The target is probable cystatin-16: MFLKATLLLGLAVLGMHVWAIQMEFVDISKDLDYFVVSVEFAVAWFNSDNTEEQAYKLLEVRRAQQKSWTMIYLMELDLGRTICKKHDEDIDNCPLQESPGERKVNCTFIVDSRPWFTQFTLLNST

The starting minibinder is: MRAKIRRLIRRIKRKNKREGVDPKTLQLNEEEFLELLKILADDSGDYDSYFYYYQYYLYNYYHQ

Modelled complex:
């Protein structure tokens, strides 16, 4: 009983390690086309889900990754609150809000890009 | 390029919201997908690659 239980636990641990290796996120260029699209979608989602009136804009892409053998992207983004409202037409030239209302956030998103089905899906946000 | 993509995505998300699409999903129609591909092609100068992407889309759409 003891030796059989130890072997079963060892096999389970090995299986988990093999599965984890196959599902690794690997570093990619932050300038890849569908990664860029996925980032802009994630920011648009953030603004739509956020209860604040002010729009946030992308400050920096800190991390850009792709899950092996997929078009699932992981992105770590720094976002900054702007002086514009999230429903304004042109927020691209909107300055960041200065103190005392300065706000910056770091967010991580996972986006499933399915361009062949003309669809992008947010899988995780933190 | 980013600004054009951002404006396109904001337009699509407003439309998706009116149509009741899940907020965590961005769904493009054929015209919007073509517009996205044109933006990417204009930025890269590599129209041949994005022409092939559009052909794959049409193949999958009509043969699946």
């Amino acid at each position: 009983m003891f030796l059989k239980a130890t072997l079963l636990l060892g096999l389970a641990v090995l299986g988990m390690h093999v599965w984890a290796i196959q599902m690794e996120f690997v570093d990619i260029s932050k300038d890849l086309d569908y990664f860029v699209v996925s980032v802009e979608f994630a920011v648009a989602w953030f603004n739509s889900d956020n209860t604040e009136e002010q729009a946030y804009k992308l400050l920096e892409v800190r991390r850009a990754q792709q899950k092996s053998w997929t078009m699932i992207y992981l992105m770590e983004l720094d976002l900054g609150r702007t002086i514009c409202k999230k429903h304004d037409e042109d927020i691209d030239n909107c300055p960041l809000q200065e103190s005392p209302g300065e706000r910056k956030v770091n967010c991580t998103f996972i986006v499933d890009s399915r361009p062949w089905f003309t669809q992008f899906t947010l899988l995780n946000s933190t | 390029m980013r600004a054009k993509i951002r404006r396109l995505i904001r337009r699509i998300k407003r439309k998706n919201k009116r149509e009741g699409v899940d907020p965590k999903t961005l769904q493009l129609n054929e015209e919007e997908f073509l517009e996205l591909l044109k933006i990417l092609a204009d930025d890269s100068g590599d129209y041949d690659s994005y022409f092939y992407y559009y052909q794959y889309y049409l193949y999958n759409y009509y043969h699946q």

All structures and binding effects here are model predictions, and experiments might show otherwise.

## Design 1: Ile9Val

Ile9Val leaves computed binding about level. In the binder's first helix, Ile9 rests against Val37, Glu40 and Phe41 on a target helix. Valine, one carbon smaller, loses Val37 but still reaches Glu40 and Phe41, which seems to be enough. The starting design remains the parent sequence, the best so far and the one each swap is made on.

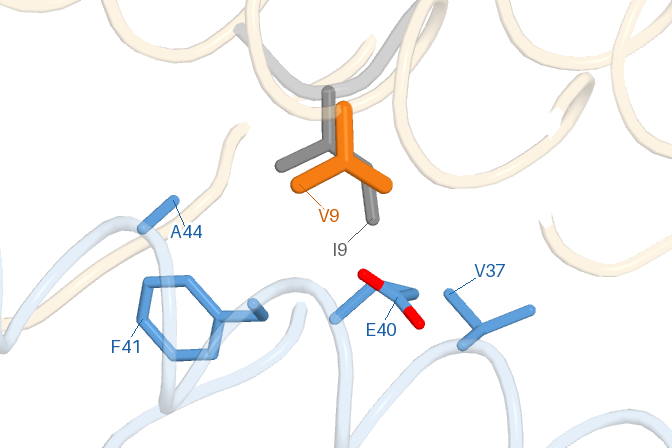
Ile9Val, with the old side chain in gray, the new one in orange, and target Val37, Glu40, Phe41 and Ala44 in blue. These views use one predicted model apiece and draw its polar contacts as dashes; the discussion ignores those that don't recur across predictions.

## Design 2: Leu26Gly

With Leu26Gly, computed binding goes down. Leu26, on the binder's strand, does two jobs: its backbone hydrogen-bonds to that of target Phe120, and its side chain lies against target Phe41 and Phe120. Glycine keeps only the backbone bond, and the first helix also loses some contact with target Val37 and Ala44. The likely cost is lost hydrophobic burial, perhaps compounded by glycine's flexibility.

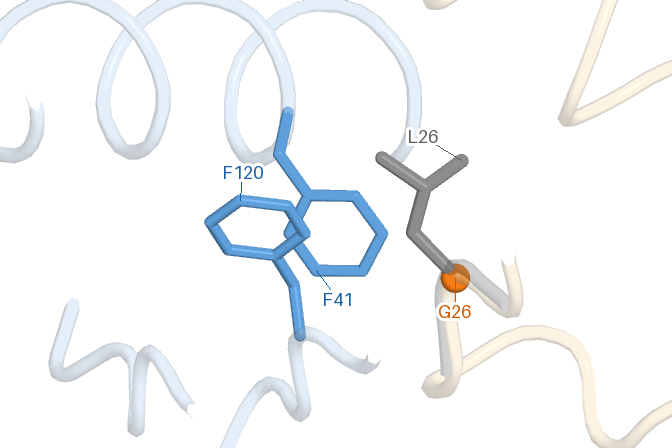
Leu26Gly beside target Phe41 and Phe120.

## Design 3: Met1Trp

Met1Trp lowers computed binding. At the binder's N-terminus, either residue touches target Val36, so the large ring finds no new partner. Meanwhile, binder Arg2 trades its salt bridge with target Glu40 for one with Asp31, and binder Arg10 loses a hydrogen bond to the backbone of target Lys86. These indirect shifts may account for the drop.

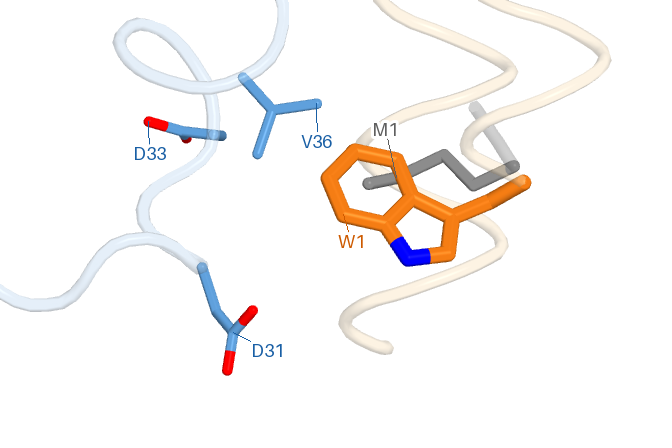
Met1Trp with target Asp31, Asp33 and Val36.

## Design 4: Arg6Asn

Computed binding holds steady with Arg6Asn. From the first helix, Arg6 forms salt bridges with target Glu40 and Asp92. The shorter, neutral asparagine hydrogen-bonds to Glu40 instead, while binder Ala3 comes into contact with Asp92. Exposed salt bridges compete with water and often contribute little, which may be the case here. The parent sequence is kept.

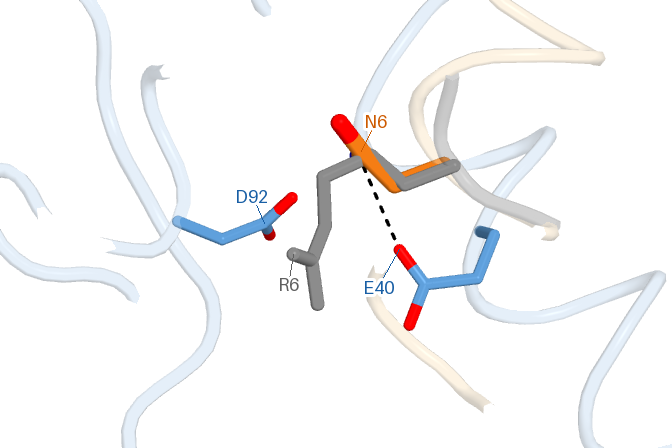
Arg6Asn near target Glu40 and Asp92.

## Design 5: Gln27Ile

Gln27Ile makes little difference to computed binding and is not adopted. On the binder's strand, Gln27 hydrogen-bonds to the target backbone at Phe117 and Thr118 and to the side chains of Thr118 and Gln119. Isoleucine cannot make those bonds and only grazes Thr118 and Gln119. The glutamine's bonds may barely repay the cost of taking its amide out of water.

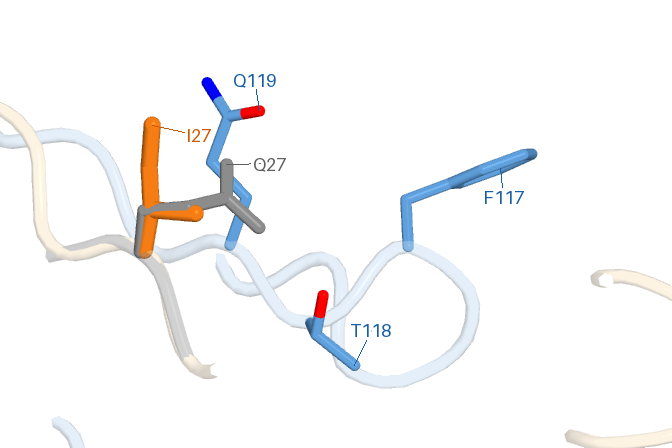
Gln27Ile alongside target Phe117, Thr118 and Gln119.

## Design 6: Arg10Tyr + Leu26Tyr

Computed binding falls with Arg10Tyr + Leu26Tyr. Arg10, in the first helix, donates hydrogen bonds to the backbone of a target loop at Lys86, Asp88 and Glu89; tyrosine merely leans on His87 and Glu89 there. On the strand, Tyr26 keeps the backbone pairing and the contact with target Phe41, but no longer nestles against Phe120. Either loss could matter, and this design cannot separate them.

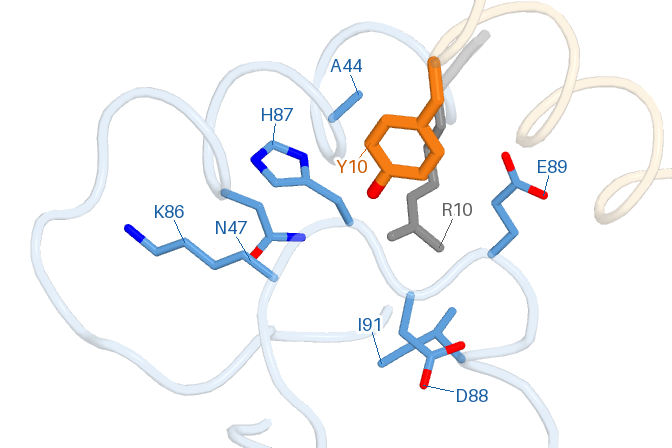
Arg10Tyr among target residues including Lys86, His87, Asp88, Glu89 and Ile91.

## Design 7: Lys13Met + Leu28Phe

With Lys13Met + Leu28Phe, computed binding goes up. In the first helix, Lys13 touches only target Ala44, whereas methionine also reaches Phe41 and Trp45. Its flexible, uncharged chain plausibly suits that aromatic patch better. In the loop after the strand, Phe28 keeps leucine's backbone hydrogen bonds to target Thr118 and its contacts with Thr118 and Phe120. The new contacts belong to Met13, but neither swap is tested alone, so the credit stays with the pair. Both enter the parent sequence.

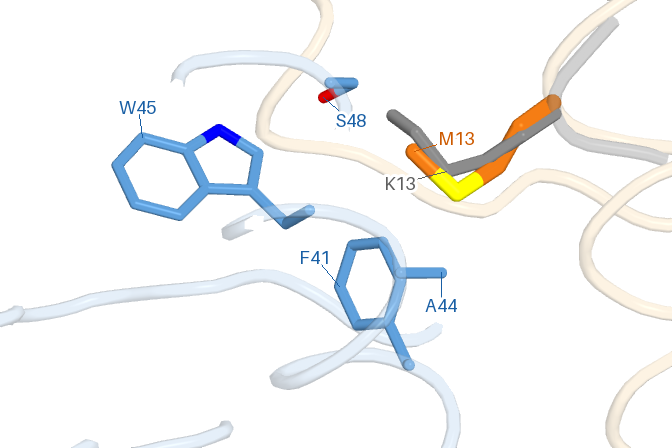
Lys13Met with target Phe41, Ala44, Trp45 and Ser48.

## Design 8: Lys24Val + Tyr50Arg

Lys24Val + Tyr50Arg leaves computed binding essentially unchanged. Just before the binder's strand, Val24 loses lysine's contact with target Trp45 but still touches Leu122 and pairs with its backbone. In the third helix, Arg50 gives up tyrosine's hydrogen bond to target Asp33. The losses may be minor, or offset by new contacts from the second helix to target Tyr34 and Val37. Neither swap is kept.

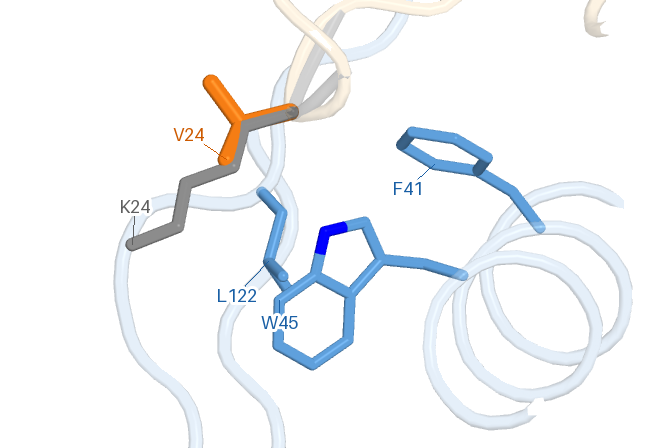
Lys24Val near target Phe41, Trp45 and Leu122.

## Design 9: Asp43Ala

Computed binding stays about the same with Asp43Ala. Neither residue at this second-helix position makes lasting contact with the target, so removing the charge probably matters little to the interface. The parent sequence stands.

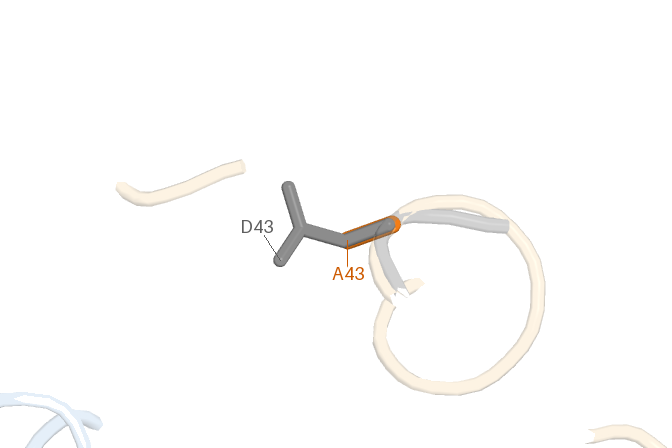
Asp43Ala, with no target residue close enough to draw.

## Design 10: Thr25Ile

Thr25Ile has no clear effect on computed binding and is left behind. Both side chains sit against target Gln119, and both branch at the beta carbon, a shape well suited to a strand position like this one. The threonine hydroxyl appears dispensable.

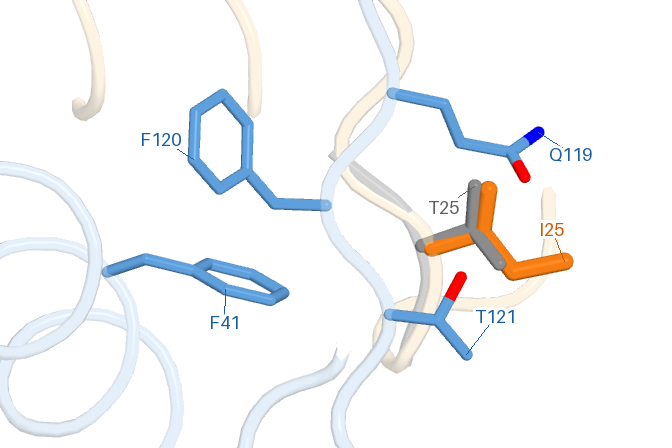
Thr25Ile with target Phe41, Gln119, Phe120 and Thr121.

## Design 11: Arg6His + Leu26Glu

Arg6His + Leu26Glu sends computed binding sharply down. The binder can no longer be placed reliably on the target, so there are no new contacts to read. In the parent sequence, Arg6 pairs with target Glu40 and Asp92, and Leu26 covers target Phe41 and Phe120. Burying a charge against those rings is the likelier problem, given that position 6 tolerates asparagine, although this design alone cannot assign the blame.

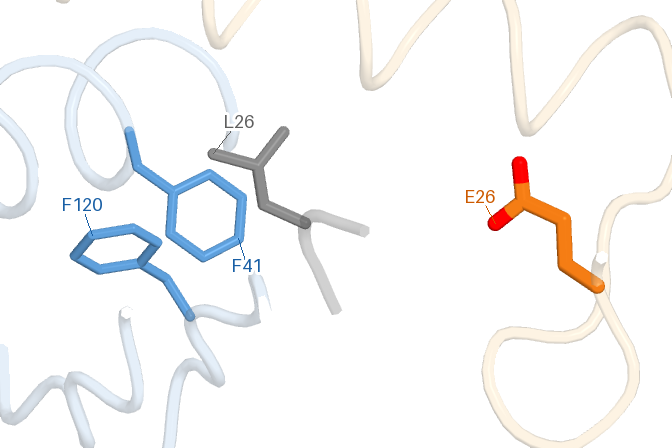
Leu26Glu laid onto the parent sequence's pose, beside target Phe41 and Phe120.

## Design 12: Phe33Asp

With Phe33Asp, computed binding is roughly unchanged. In the second helix, Phe33 lies against target Pro115 and Thr118. Aspartate loses Pro115 but hydrogen-bonds to Thr118, while binder Gln27 and Phe28 give up bonds to that same threonine. Binder Arg10 also regains a bond to the backbone of target Glu89. The gains and losses may simply cancel, and the swap is not retained.

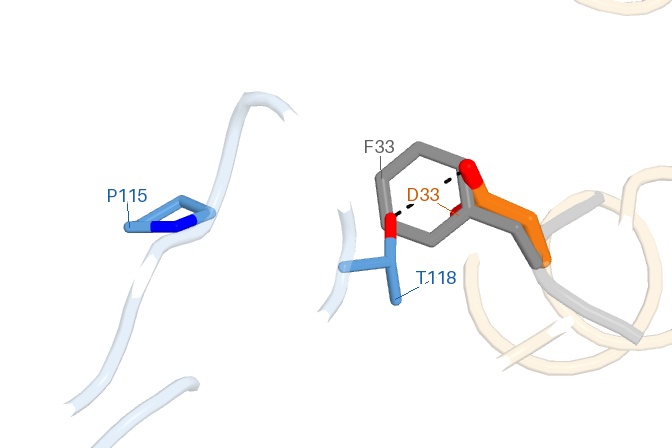
Phe33Asp next to target Pro115 and Thr118.

## Design 13: Ile5Phe + Phe33His

Computed binding goes down with Ile5Phe + Phe33His. In the first helix, Phe5 adds target Val36 to isoleucine's contacts with Val37 and Glu40. Binder His33 leaves target Thr118, touches Pro115 and Trp116, and hydrogen-bonds to Tyr34 and the Pro115 backbone. These mostly added contacts do not explain the drop. A ring may fit poorly at position 5, but either swap could be responsible.

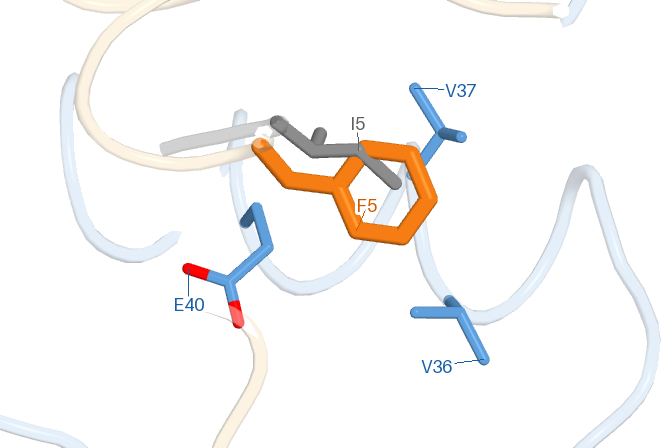
Ile5Phe against target Val36, Val37 and Glu40.

## Design 14: Arg6Lys + Ile9Tyr

Arg6Lys + Ile9Tyr reduces computed binding. Lys6 preserves arginine's salt bridges to target Glu40 and Asp92. Tyr9 keeps the contacts with target Glu40 and Phe41, extends to Phe120 and hydrogen-bonds to the Val37 backbone. However, binder Met1 and Arg2 come away from target Val36, and Arg2 switches its salt bridge from Glu40 to Asp92. One reading is that the bulky tyrosine displaces the helix, though its effect is not isolated.

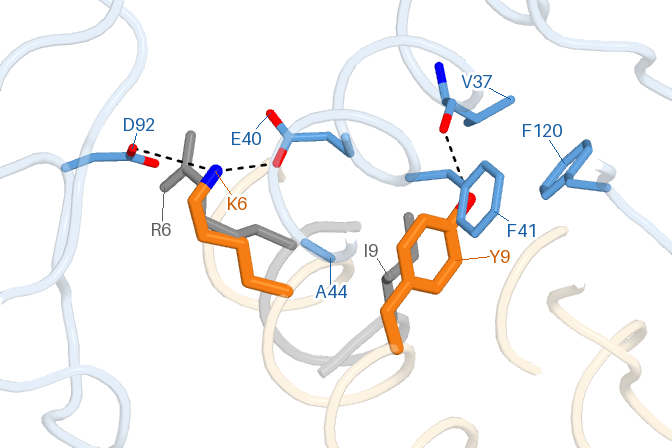
Arg6Lys + Ile9Tyr with target Val37, Glu40, Phe41, Ala44, Asp92 and Phe120.

## Design 15: Ile5Phe + Arg7Lys

With Ile5Phe + Arg7Lys, computed binding drops. Phe5 again reaches target Val36, while Lys7, in the same helix, loses arginine's salt bridge to target Asp92. Binder Arg6 and Arg10 also lose close packing with target Glu40 and Ile91, respectively. Phe5 is common to this decline and that of design 13, which suggests crowding, but each time a second swap clouds the inference.

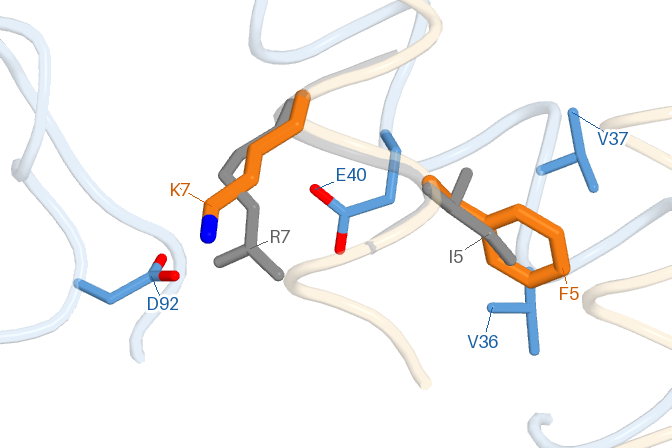
Ile5Phe + Arg7Lys with target Val36, Val37, Glu40 and Asp92.

## Design 16: Leu40Phe

Leu40Phe raises computed binding. In the binder's second helix, Leu40 touches target Asp33 and Tyr34. Phenylalanine keeps both and extends to Val37, probably covering more of the nonpolar surface on the target helix. Elsewhere, binder Phe33 gains contact with target Tyr34, and binder Arg10 recovers its hydrogen bond to the backbone of target Glu89. Because the swap is made alone, the gain can be credited to it, and Phe40 joins the parent sequence.

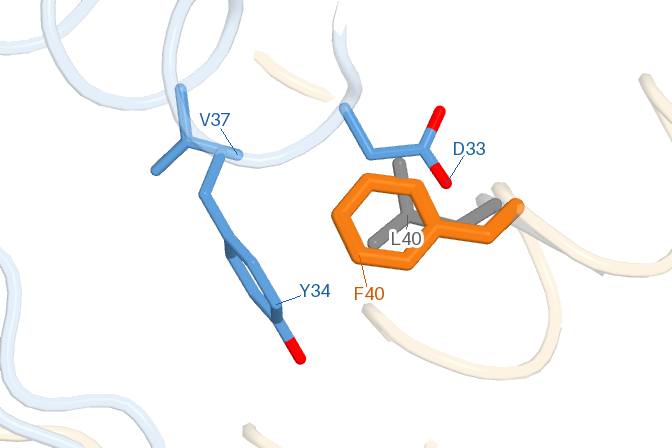
Leu40Phe beside target Asp33, Tyr34 and Val37.

## Design 17: Arg6His

Computed binding hardly moves with Arg6His, so the parent sequence keeps arginine. Like asparagine, histidine replaces the salt bridges to target Glu40 and Asp92 with a hydrogen bond to Glu40. This strengthens the case that Leu26Glu drives the steep fall in design 11, although the parent sequence now differs at position 40.

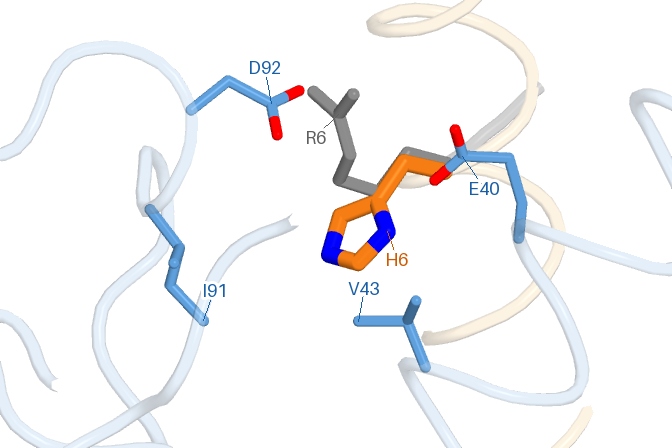
Arg6His near target Glu40, Val43, Ile91 and Asp92.

## Design 18: Tyr53Asp

Tyr53Asp brings computed binding down. In the third helix, Tyr53 only brushes target Thr118, and aspartate makes no consistent contact. Binder Tyr57 picks up Thr118, while binder Phe33 loses target Tyr34. Direct contacts explain little here. The tyrosine may help hold the binder's helices in place, a job ill suited to a short, charged residue that favors helices poorly.

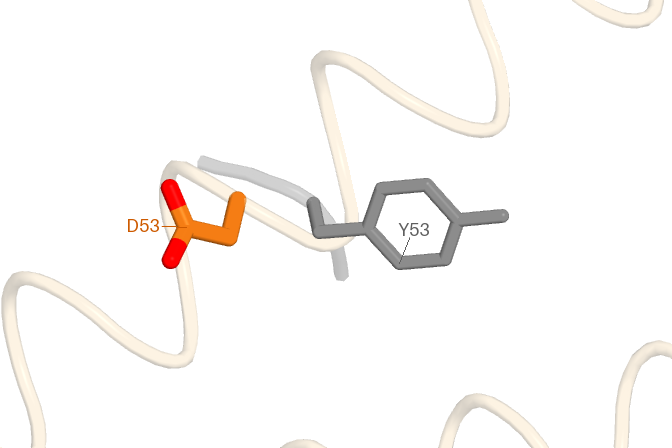
Tyr53Asp, with the old binder laid onto the new pose and no target residue close enough to draw.

## Design 19: Arg2Leu + Lys24Ser

Arg2Leu + Lys24Ser leaves computed binding about where it was. Early in the first helix, Arg2 rests on target Val36, whereas leucine only skims Val36 and Glu40. Ser24 loses lysine's side-chain contacts with target Trp45 and Leu122 but keeps the backbone bond to Leu122. The first helix also sheds some packing at positions 1, 5 and 6. Neither original side chain seems essential, and the parent sequence is unchanged.

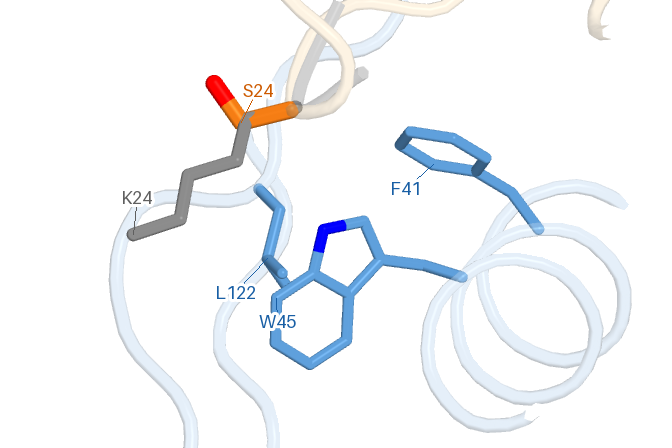
Lys24Ser with target Phe41, Trp45 and Leu122.

## What this target wants

The best design overall is design 16, which carries Lys13Met + Leu28Phe + Leu40Phe. Its computed binding is higher than that of the start, and its interface is predicted with confidence.

Its sequence is: MRAKIRRLIRRIMRKNKREGVDPKTLQFNEEEFLELLKIFADDSGDYDSYFYYYQYYLYNYYHQ

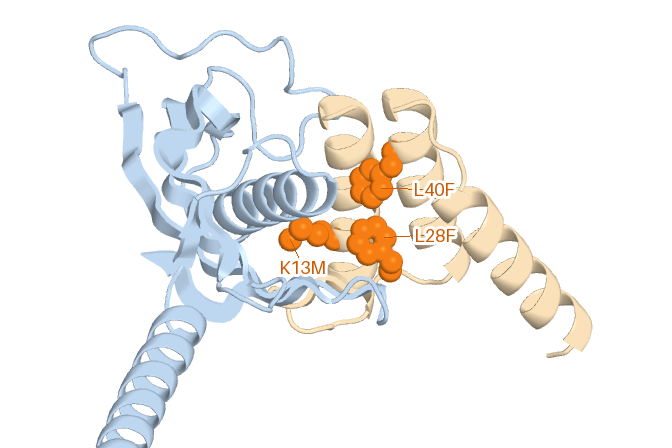
The whole final complex, with the target in pale blue, the binder in pale orange, and the side chains from Lys13Met + Leu28Phe + Leu40Phe as orange spheres.

The predictions favor a binder that covers the target's nonpolar surface at Tyr34, Val37, Phe41, Trp45 and Phe120, while binder positions 24, 26 and 28 pair with the target backbone at Leu122, Phe120 and Thr118. The clearest side-chain preferences are leucine at binder position 26, against target Phe41 and Phe120, and phenylalanine at 40, against target Tyr34 and Val37. Met13 and Phe28 are favored as a pair. Moderately sized aliphatic residues appear to suit positions 5 and 9. Arg10, which bonds to the backbone of a target loop, is reasonable to keep, though it is never tested alone, and Tyr53 is favored over aspartate despite its marginal contact.

The predictions are more permissive at binder positions 2, 6, 24, 25, 27, 43 and 50, and accept aspartate at 33. They argue against glycine at 26 and tryptophan at 1. From paired swaps, they also warn against a charge at 26 and, less firmly, against aromatic rings at 5, 9, 10 or 26. Added bulk or an extra hydrogen bond does not reliably raise computed binding; the gains come with hydrophobic side chains that extend coverage of the target helix while the strand pairing stays intact.